Scientist: The target is ribonuclease HII from the Parcubacteria group: MDFNCIVGLDEVGRGPLAGPIVAAAVHISDFNVLKGMKFGDSKSMSAKRREKLFAFFKSKSEIKWGIGNVSNNTIDKINILEATKLAMRKALDNLNVKPDLVIIDGNFKIGLNVLELPVIKGDERIVSCSVASIVAKVTRDRLMDKYDLKYPEYGFKNHKGYGTKEHRDAIKKYGYSKIHRKSFRVK

The starting minibinder is: ELSEETFEKLVKVAKEFKKENKDKDAVLLIYDDKTVIQLYKLSKDKALLLIQYKGKNYVFIIPI

Folding the sequences together gives this model.
């Protein structure tokens, strides 16, 4: 099968106890711009390396993306799986292209009128999903750094809203902030 | 367009490159200035092959 416009999708933030879920939709018109990029280490890379890659992607006109952001309040209303799908649909809409194939990091489809290909560990396997993973992570981490300034007592700059001991202890001591996912279980 | 002869050549190249990188589930190969290949293992006997050739994208499921 041939395709004119392939989009890769990934999200960040399904597991945290606080903050939004963020998805990125990526279209790469010429994969040659990615010469030398490693795709198997995106999860283990430092924040400094991730920011460097983000700046590189931003400098290339061949790499375009859209961001979808879904709040903790919406997550509580519709659950995390549906919020993930919504974030991905928003990311795709904001990319503003006409894809004929969408490759999704995960094991689910999001209900598009075009061909969808779920790929388990797609962020390590499909280049467009790898770029989407980095873009989404940088975007969400920056949002959580801003929330750390607004709610300094929870340590969001350290754990990005994930359920670390520091975060759980802060919830027990201070209660929920406005950005906590009240439908999520705190252990 | 991607001829059958060119396709067979690129499949062979992709499989050889994957063998050289057997510790990875997926590989990206910049073959030349107009050809990029991505090979992703789906199972023990199948792979997803993505070829961008002269600006057009081609997707296959191939035996391995």
């Amino acid at each position: 099968m041939d395709f004119n416009c392939i989009v890769g999708l990934d999200e960040v933030g399904r597991g945290p106890l606080a903050g939004p879920i963020v998805a990125a939709a990526v279209h790469i018109s010429d994969f040659n711009v990615l010469k030398g990029m490693k795709f198997g280490d995106s999860k283990s890379m430092s924040a400094k390396r991730r920011e460097k890659l983000f700046a590189f992607f931003k400098s290339k006109s061949e790499i375009k993306w859209g961001i979808g952001n879904v709040s903790n309040n919406t997550i509580d209303k519709i659950n995390i799986l549906e919020a993930t799908k919504l974030a991905m649909r928003k990311a795709l809409d904001n990319l503003n292209v006409k894809p004929d194939l969408v490759i999704i990091d995960g094991n689910f489809k999001i209900g598009l009128n075009v061909l969808e290909l779920p790929v388990i560990k797609g962020d390590e396997r499909i280049v467009s999903c790898s770029v989407a993973s980095i873009v989404a992570k940088v975007t969400r981490d920056r949002l959580m750094d801003k929330y750390d300034l607004k709610y300094p007592e929870y340590g969001f700059k350290n754990h990005k809203g994930y359920g670390t001991k520091e975060h759980r202890d802060a919830i027990k001591k201070y209660g929920y902030s406005k950005i906590h996912r009240k439908s999520f279980r705190v252990k | 367009e991607l001829s059958e002869e060119t396709f067979e050549k690129l499949v062979k190249v992709a499989k050889e490159f994957k063998k050289e990188n057997k510790d990875k589930d997926a590989v990206l190969l910049i073959y030349d200035d107009k050809t990029v290949i991505q090979l992703y293992k789906l199972s023990k006997d199948k792979a997803l092959l993505l070829i961008q050739y002269k600006g057009k994208n081609y997707v296959f499921i191939i035996p391995i």

Colleague: All the structures and binding effects we discuss are computed predictions, not measurements.

Scientist: The first design makes the binder mutations D25K, A26L, Y40L and N57F. What happens?

Colleague: The modelled interface improves, and this becomes the current lead. In a binder loop, A26 touches only the target's R125, whereas L26 also reaches F39, I126 and V127. On the fourth strand, F57 keeps the backbone hydrogen bond to target F3 and extends its packing from F3 and I6 to N4, S29 and F31. K25 gives up a salt bridge to target R125, and L40 trades target V119 for I126. Fuller hydrophobic coverage plausibly helps, but no single mutation can take the credit.

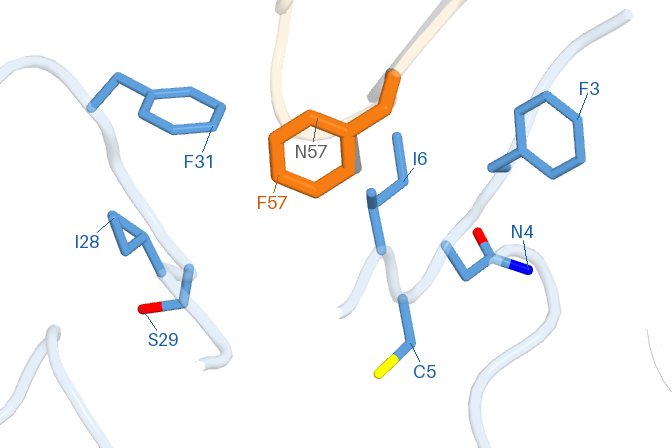
Binder N57F beside target F3, I6, S29 and F31, with the old side chain gray, the new one orange and target residues blue. Dashes in these pictures mark polar contacts in a single prediction; the text follows the consensus of the predictions, so the two can differ.

Scientist: What do L42D and Q52E do to that lead?

Colleague: They are predicted to weaken binding greatly, leaving no reliable bound arrangement. In the lead, the binder's L42 only grazes target R125, but Q52, on the third strand, hydrogen-bonds to target D30 and the backbone of F31. Glutamate lacks the amide donor and would bring negative charge near D30. That may be the trouble, though L42D could contribute.

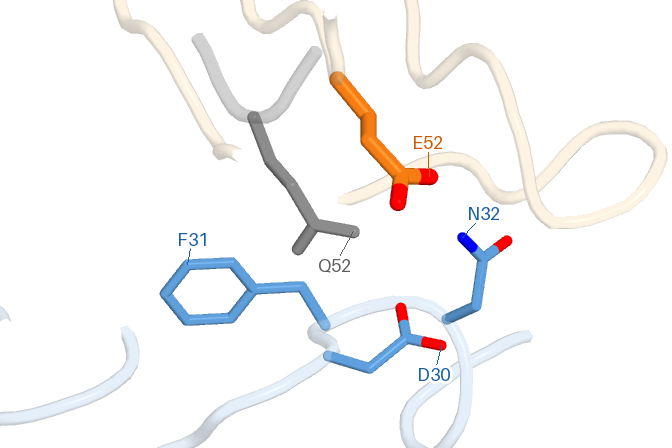
Q52E laid onto the earlier design's pose, beside target D30, F31 and N32.

Scientist: How about I30N alone?

Colleague: Predicted binding is sharply reduced. I30, on the binder's first strand, rests against the target's N32 and K35. The small asparagine may cover that helical surface poorly, but the variant cannot be placed with confidence, so its contacts are unknown.

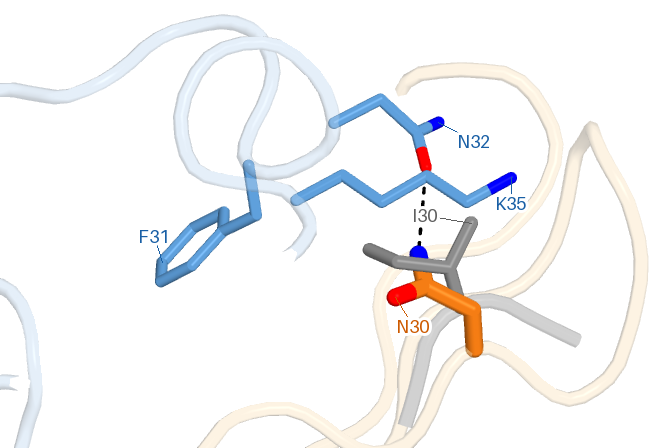
I30N beside target F31, N32 and K35.

Scientist: And L28V, on the same strand?

Colleague: The modelled interface deteriorates badly. The binder's L28 spans the target's L34 and V127, while valine loses L34 and hardly reaches V127. Both side chains are hydrophobic, which suggests that length and shape matter here.

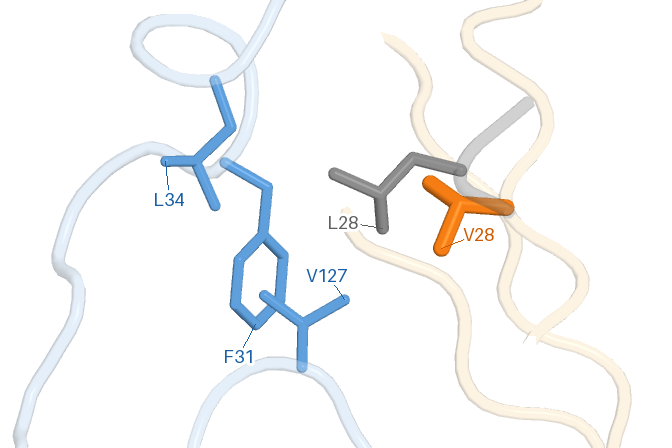
L28V beside target F31, L34 and V127.

Scientist: What if two leucines become isoleucines, with L26I and L50I?

Colleague: Predicted binding is about unchanged, so the lead stays. I26 keeps target F39 and R125 but exchanges I126 and V127 for E124, which also forms a salt bridge with the binder's K25. Binder position 50 makes only glancing contacts either way. The gains and losses may offset each other.

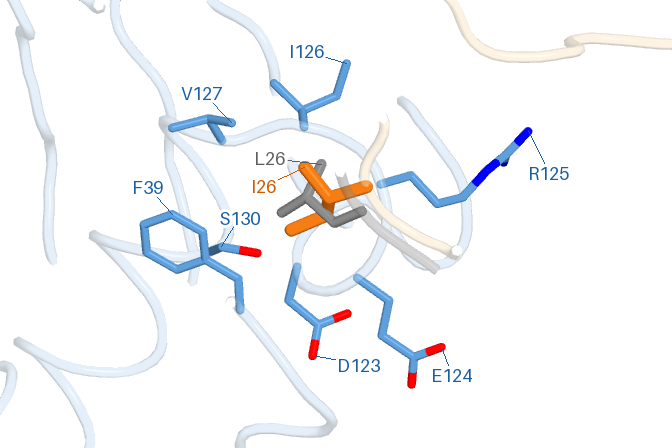
L26I beside target F39, E124, R125, I126 and V127.

Scientist: How does a design with L28T and L42Y fare?

Colleague: The pair is predicted to destabilize the complex severely, and no dependable placement emerges. Threonine is short and branched like valine, and adds a hydroxyl where the binder's leucine meets target L34 and V127. That fits the L28V result, although the bulky tyrosine at binder position 42 may share the blame.

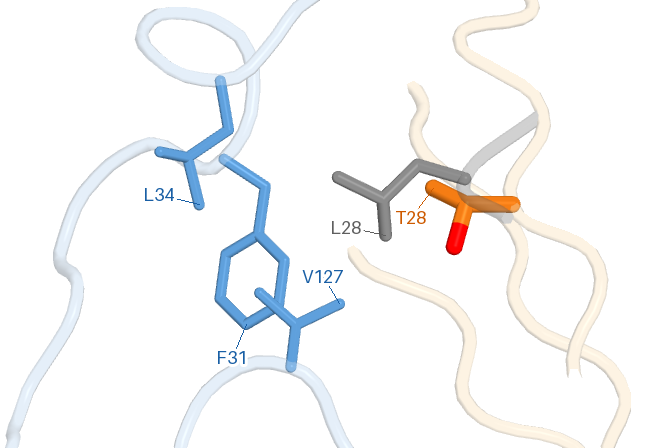
L28T beside target F31, L34 and V127.

Scientist: What does F57Y do?

Colleague: It is predicted to weaken binding substantially. The binder's Y57 retains the backbone bond to target F3 and most of the packing, swaps S29 for H27, and hydrogen-bonds to the backbone of target I28. Meanwhile, binder Q52 loses its bond to target D30 and gains one to the S29 backbone. Accommodating the hydroxyl may be costly, but the contacts don't clearly explain so large a loss.

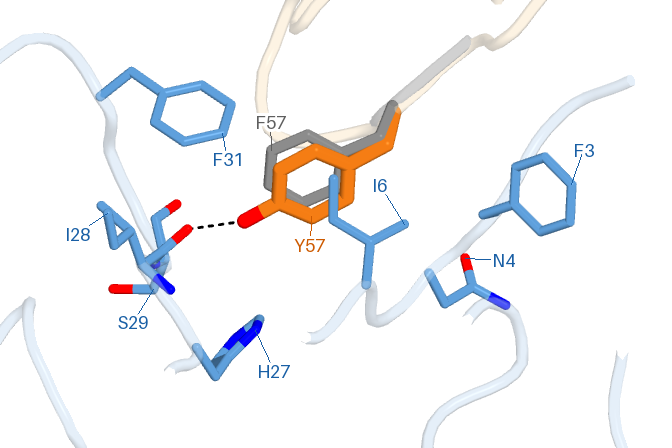
F57Y beside target F3, I6, H27, I28 and F31.

Scientist: Suppose we combine L42S, L50Y, F57W and Y58K?

Colleague: Predicted binding is greatly reduced, and the binder's position becomes uncertain. In the lead, its L50 and F57 both lie near target I6 and F31, so enlarging both could crowd that patch. Y58K also removes a ring that lies against target D2. These effects cannot be separated from each other or from L42S.

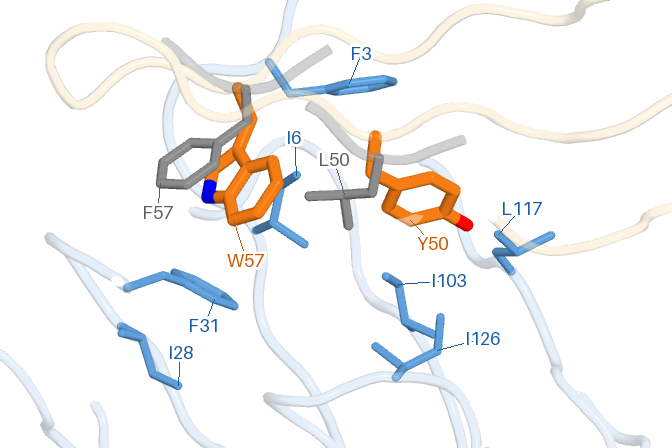
F57W and L50Y beside target F3, I6, F31 and I103.

Scientist: Back on the first strand, what about I30H?

Colleague: The modelled interface is about as good as before, and the lead is retained. The binder's H30 keeps the packing against target K35 but loses N32. Elsewhere, binder K25 pairs with target E124, and binder V59 meets target L101. Since histidine is tolerated, polarity alone seems not to explain the asparagine result; the larger ring may cover K35 better.

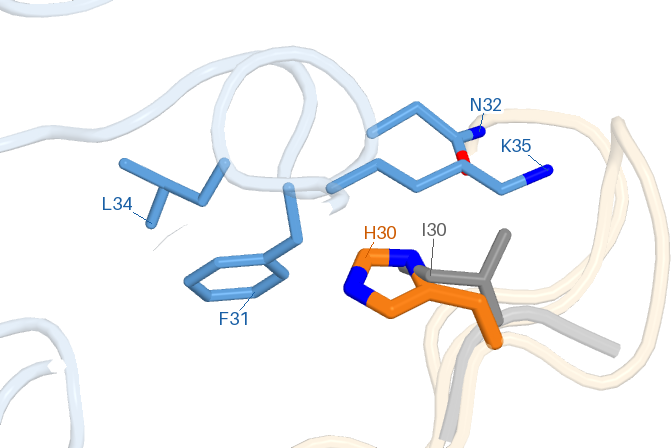
I30H beside target F31, N32, L34 and K35.

Scientist: And I30H together with L28M?

Colleague: Predicted binding is improved, and both mutations enter the current lead. The binder's M28 keeps target L34 and V127 and adds F31. H30 now hydrogen-bonds to target N32 while lying against N32 and K35, and the salt bridge from binder K25 to target E124 appears again. Because I30H alone is neutral, methionine makes the difference, at least alongside histidine. Its longer, flexible chain probably fits this hydrophobic patch better.

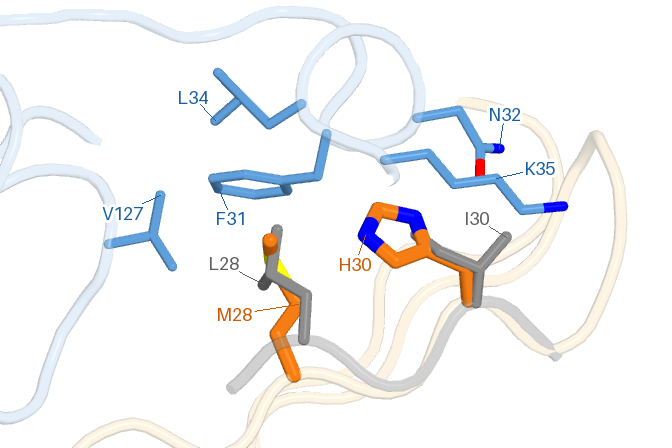
I30H and L28M beside target F31, N32, L34, K35 and V127.

Scientist: From there, what do F7L and K41P give?

Colleague: Predicted binding is essentially unchanged, and neither is kept. Position 7, in the binder's helix, has no lasting target contact with either residue. On the second strand, P41 preserves the backbone hydrogen bond that K41 makes to target R125, so that bond apparently doesn't need the lysine side chain.

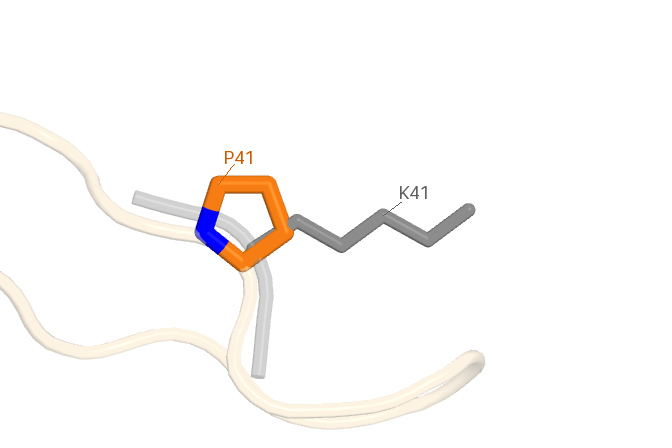
K41P, with no target residue close enough to be drawn.

Scientist: What about L39Y, also on the second strand?

Colleague: It is predicted to strengthen binding greatly, making this design the current lead. Yet neither leucine nor tyrosine here touches the target consistently. The binder's L50 now settles against target F31, while its M28 loses that contact. Tyrosine might adjust or support the binder's sheet, but the contacts don't account for the size of the gain.

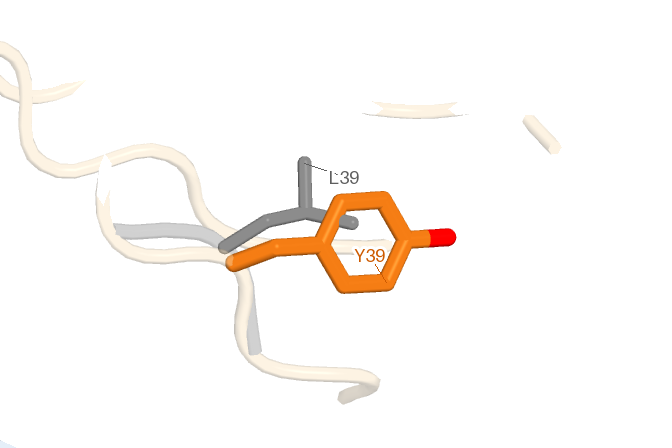
L39Y, with no target residue near enough to be shown.

Scientist: How does the combination K41R, L48V, K56N and Y58N compare?

Colleague: It is predicted to destabilize the complex strongly, with no trustworthy bound structure. In the lead, binder K56 forms a salt bridge with target D2, and binder Y58 packs against the same residue. Two asparagines remove both the charge and the ring. That is a plausible cause, though the other two mutations may matter as well.

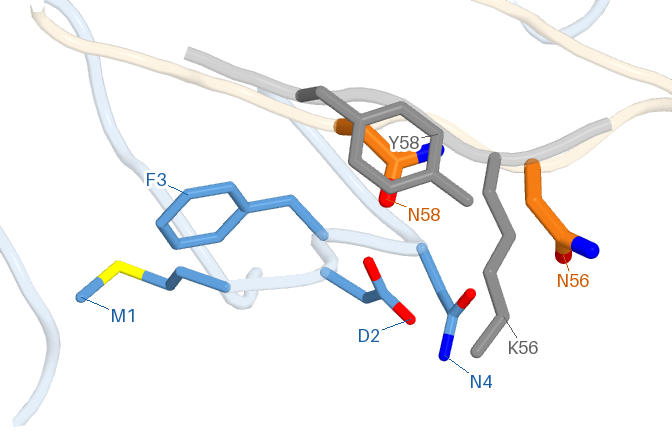
Y58N and K56N beside target M1, D2, F3 and N4.

Scientist: What happens with L26G, V36A, Q38R and L50E?

Colleague: The modelled interface deteriorates drastically, and the binder cannot be positioned reliably. Glycine removes the leucine that covers target F39 and R125 through V127, and alanine trims the valine resting on target F31 and N32. Arginine replaces a glutamine bonded to the backbone of target V127, while glutamate would put a charge beside the target's nonpolar I6 and F31. Any of these could hurt.

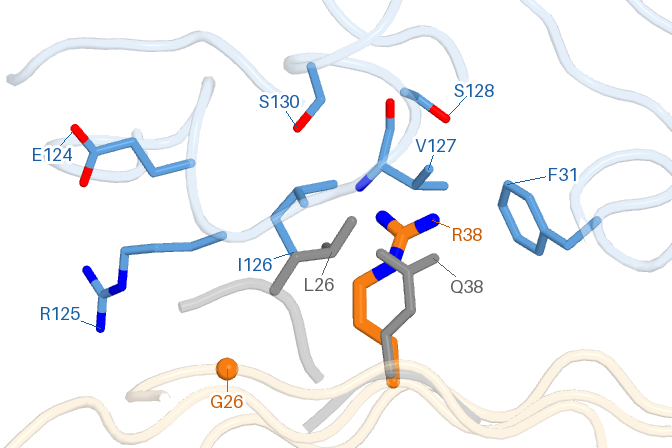
L26G and Q38R laid onto the earlier design's pose, beside target F31, R125, I126 and V127.

Scientist: And L26Q, K41H, L42K and Q52D?

Colleague: Predicted binding is much reduced. The binder's Q26 gains a hydrogen bond to target S130 but loses F39, I126 and the backbone bond to E124. Its D52 sits near the like-charged target D30, where glutamine offers a hydrogen bond, and its K24 approaches target K38. Binder H41 keeps the backbone bond to target R125, and K42 makes only light contacts. Lost packing and repulsion are likely contributors.

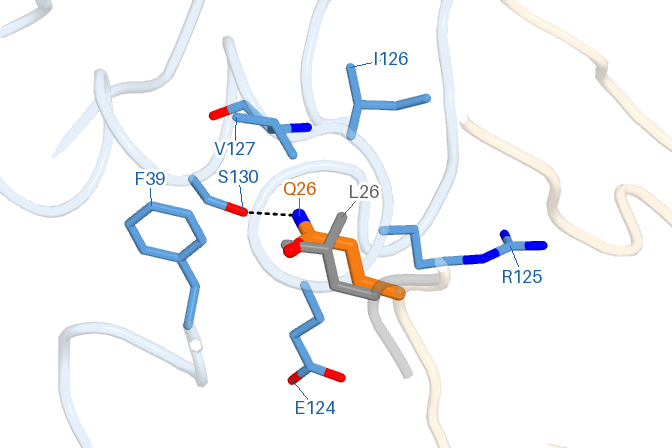
L26Q beside target F39, R125, I126, V127 and S130.

Scientist: What is the effect of L26V, L40Y, K41S and L48A?

Colleague: Together they are predicted to weaken binding markedly. The binder's V26 retains only target R125, S41 loses the backbone bond to that arginine, and A48 gives up a faint contact with target L117. Binder Y40 touches the same target residues as leucine, R125 and I126. Reduced reach at position 26 is a reasonable suspect, but it isn't isolated.

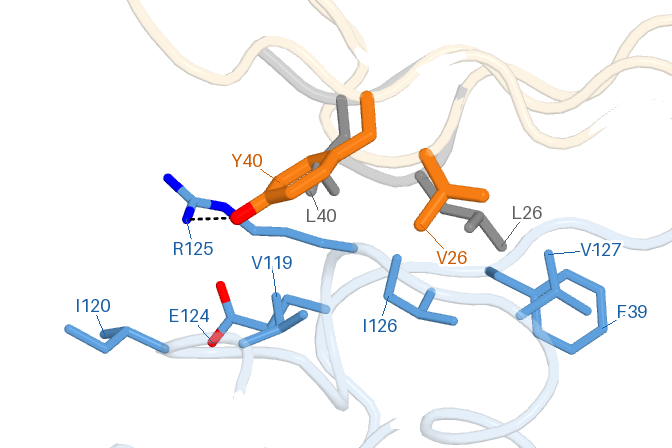
L26V and L40Y beside target F39, R125, I126 and V127.

Scientist: What does F57A do by itself?

Colleague: The modelled interface deteriorates sharply. The binder's A57 still makes the backbone bond to target F3, but its packing shrinks to I6 alone, and binder L50 loses its hold on target F31. Backbone pairing therefore seems insufficient without the ring filling the space beside it.

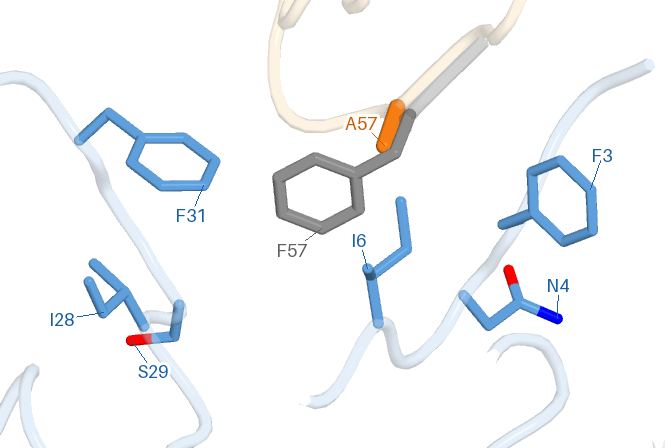
F57A beside target F3, N4, I6, S29 and F31.

Scientist: Which design comes out best overall?

Colleague: The one that adds L39Y, with predicted binding far better than at the start. It carries D25K, A26L, L28M, I30H, L39Y, Y40L and N57F: ELSEETFEKLVKVAKEFKKENKDKKLVMLHYDDKTVIQYLKLSKDKALLLIQYKGKFYVFIIPI

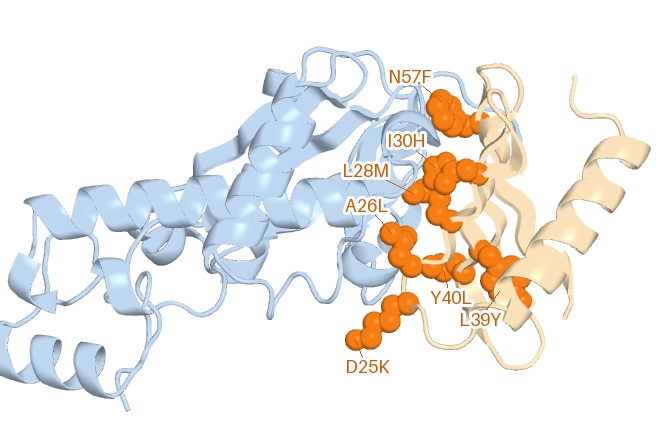
The whole final complex, with the target pale blue, the binder pale orange and side chains that differ from the start as orange spheres.

Scientist: So what does this target want from a binder?

Colleague: The predictions favor well-fitted hydrophobic side chains. That means phenylalanine at binder position 57 against target F3, I6 and F31, methionine at 28 near target V127, and a leucine-sized residue at 26 reaching target F39 and R125. Histidine or isoleucine suits binder position 30, beside target K35, and tyrosine is strongly favored at 39, apparently for indirect reasons.

Around these, the best model keeps polar links from binder Q52 to target D30, K56 to D2, K25 to E124 and Q38 to the V127 backbone. It also pairs the binder's fourth strand with the backbone of target M1 and F3. The clearest things to avoid in the binder, according to the predictions, are valine at 28, asparagine at 30, and alanine or tyrosine at 57. Designs with several mutations also argue, less directly, against shrinking 26, putting acids at 50 or 52, and removing the side chains that hold target D2.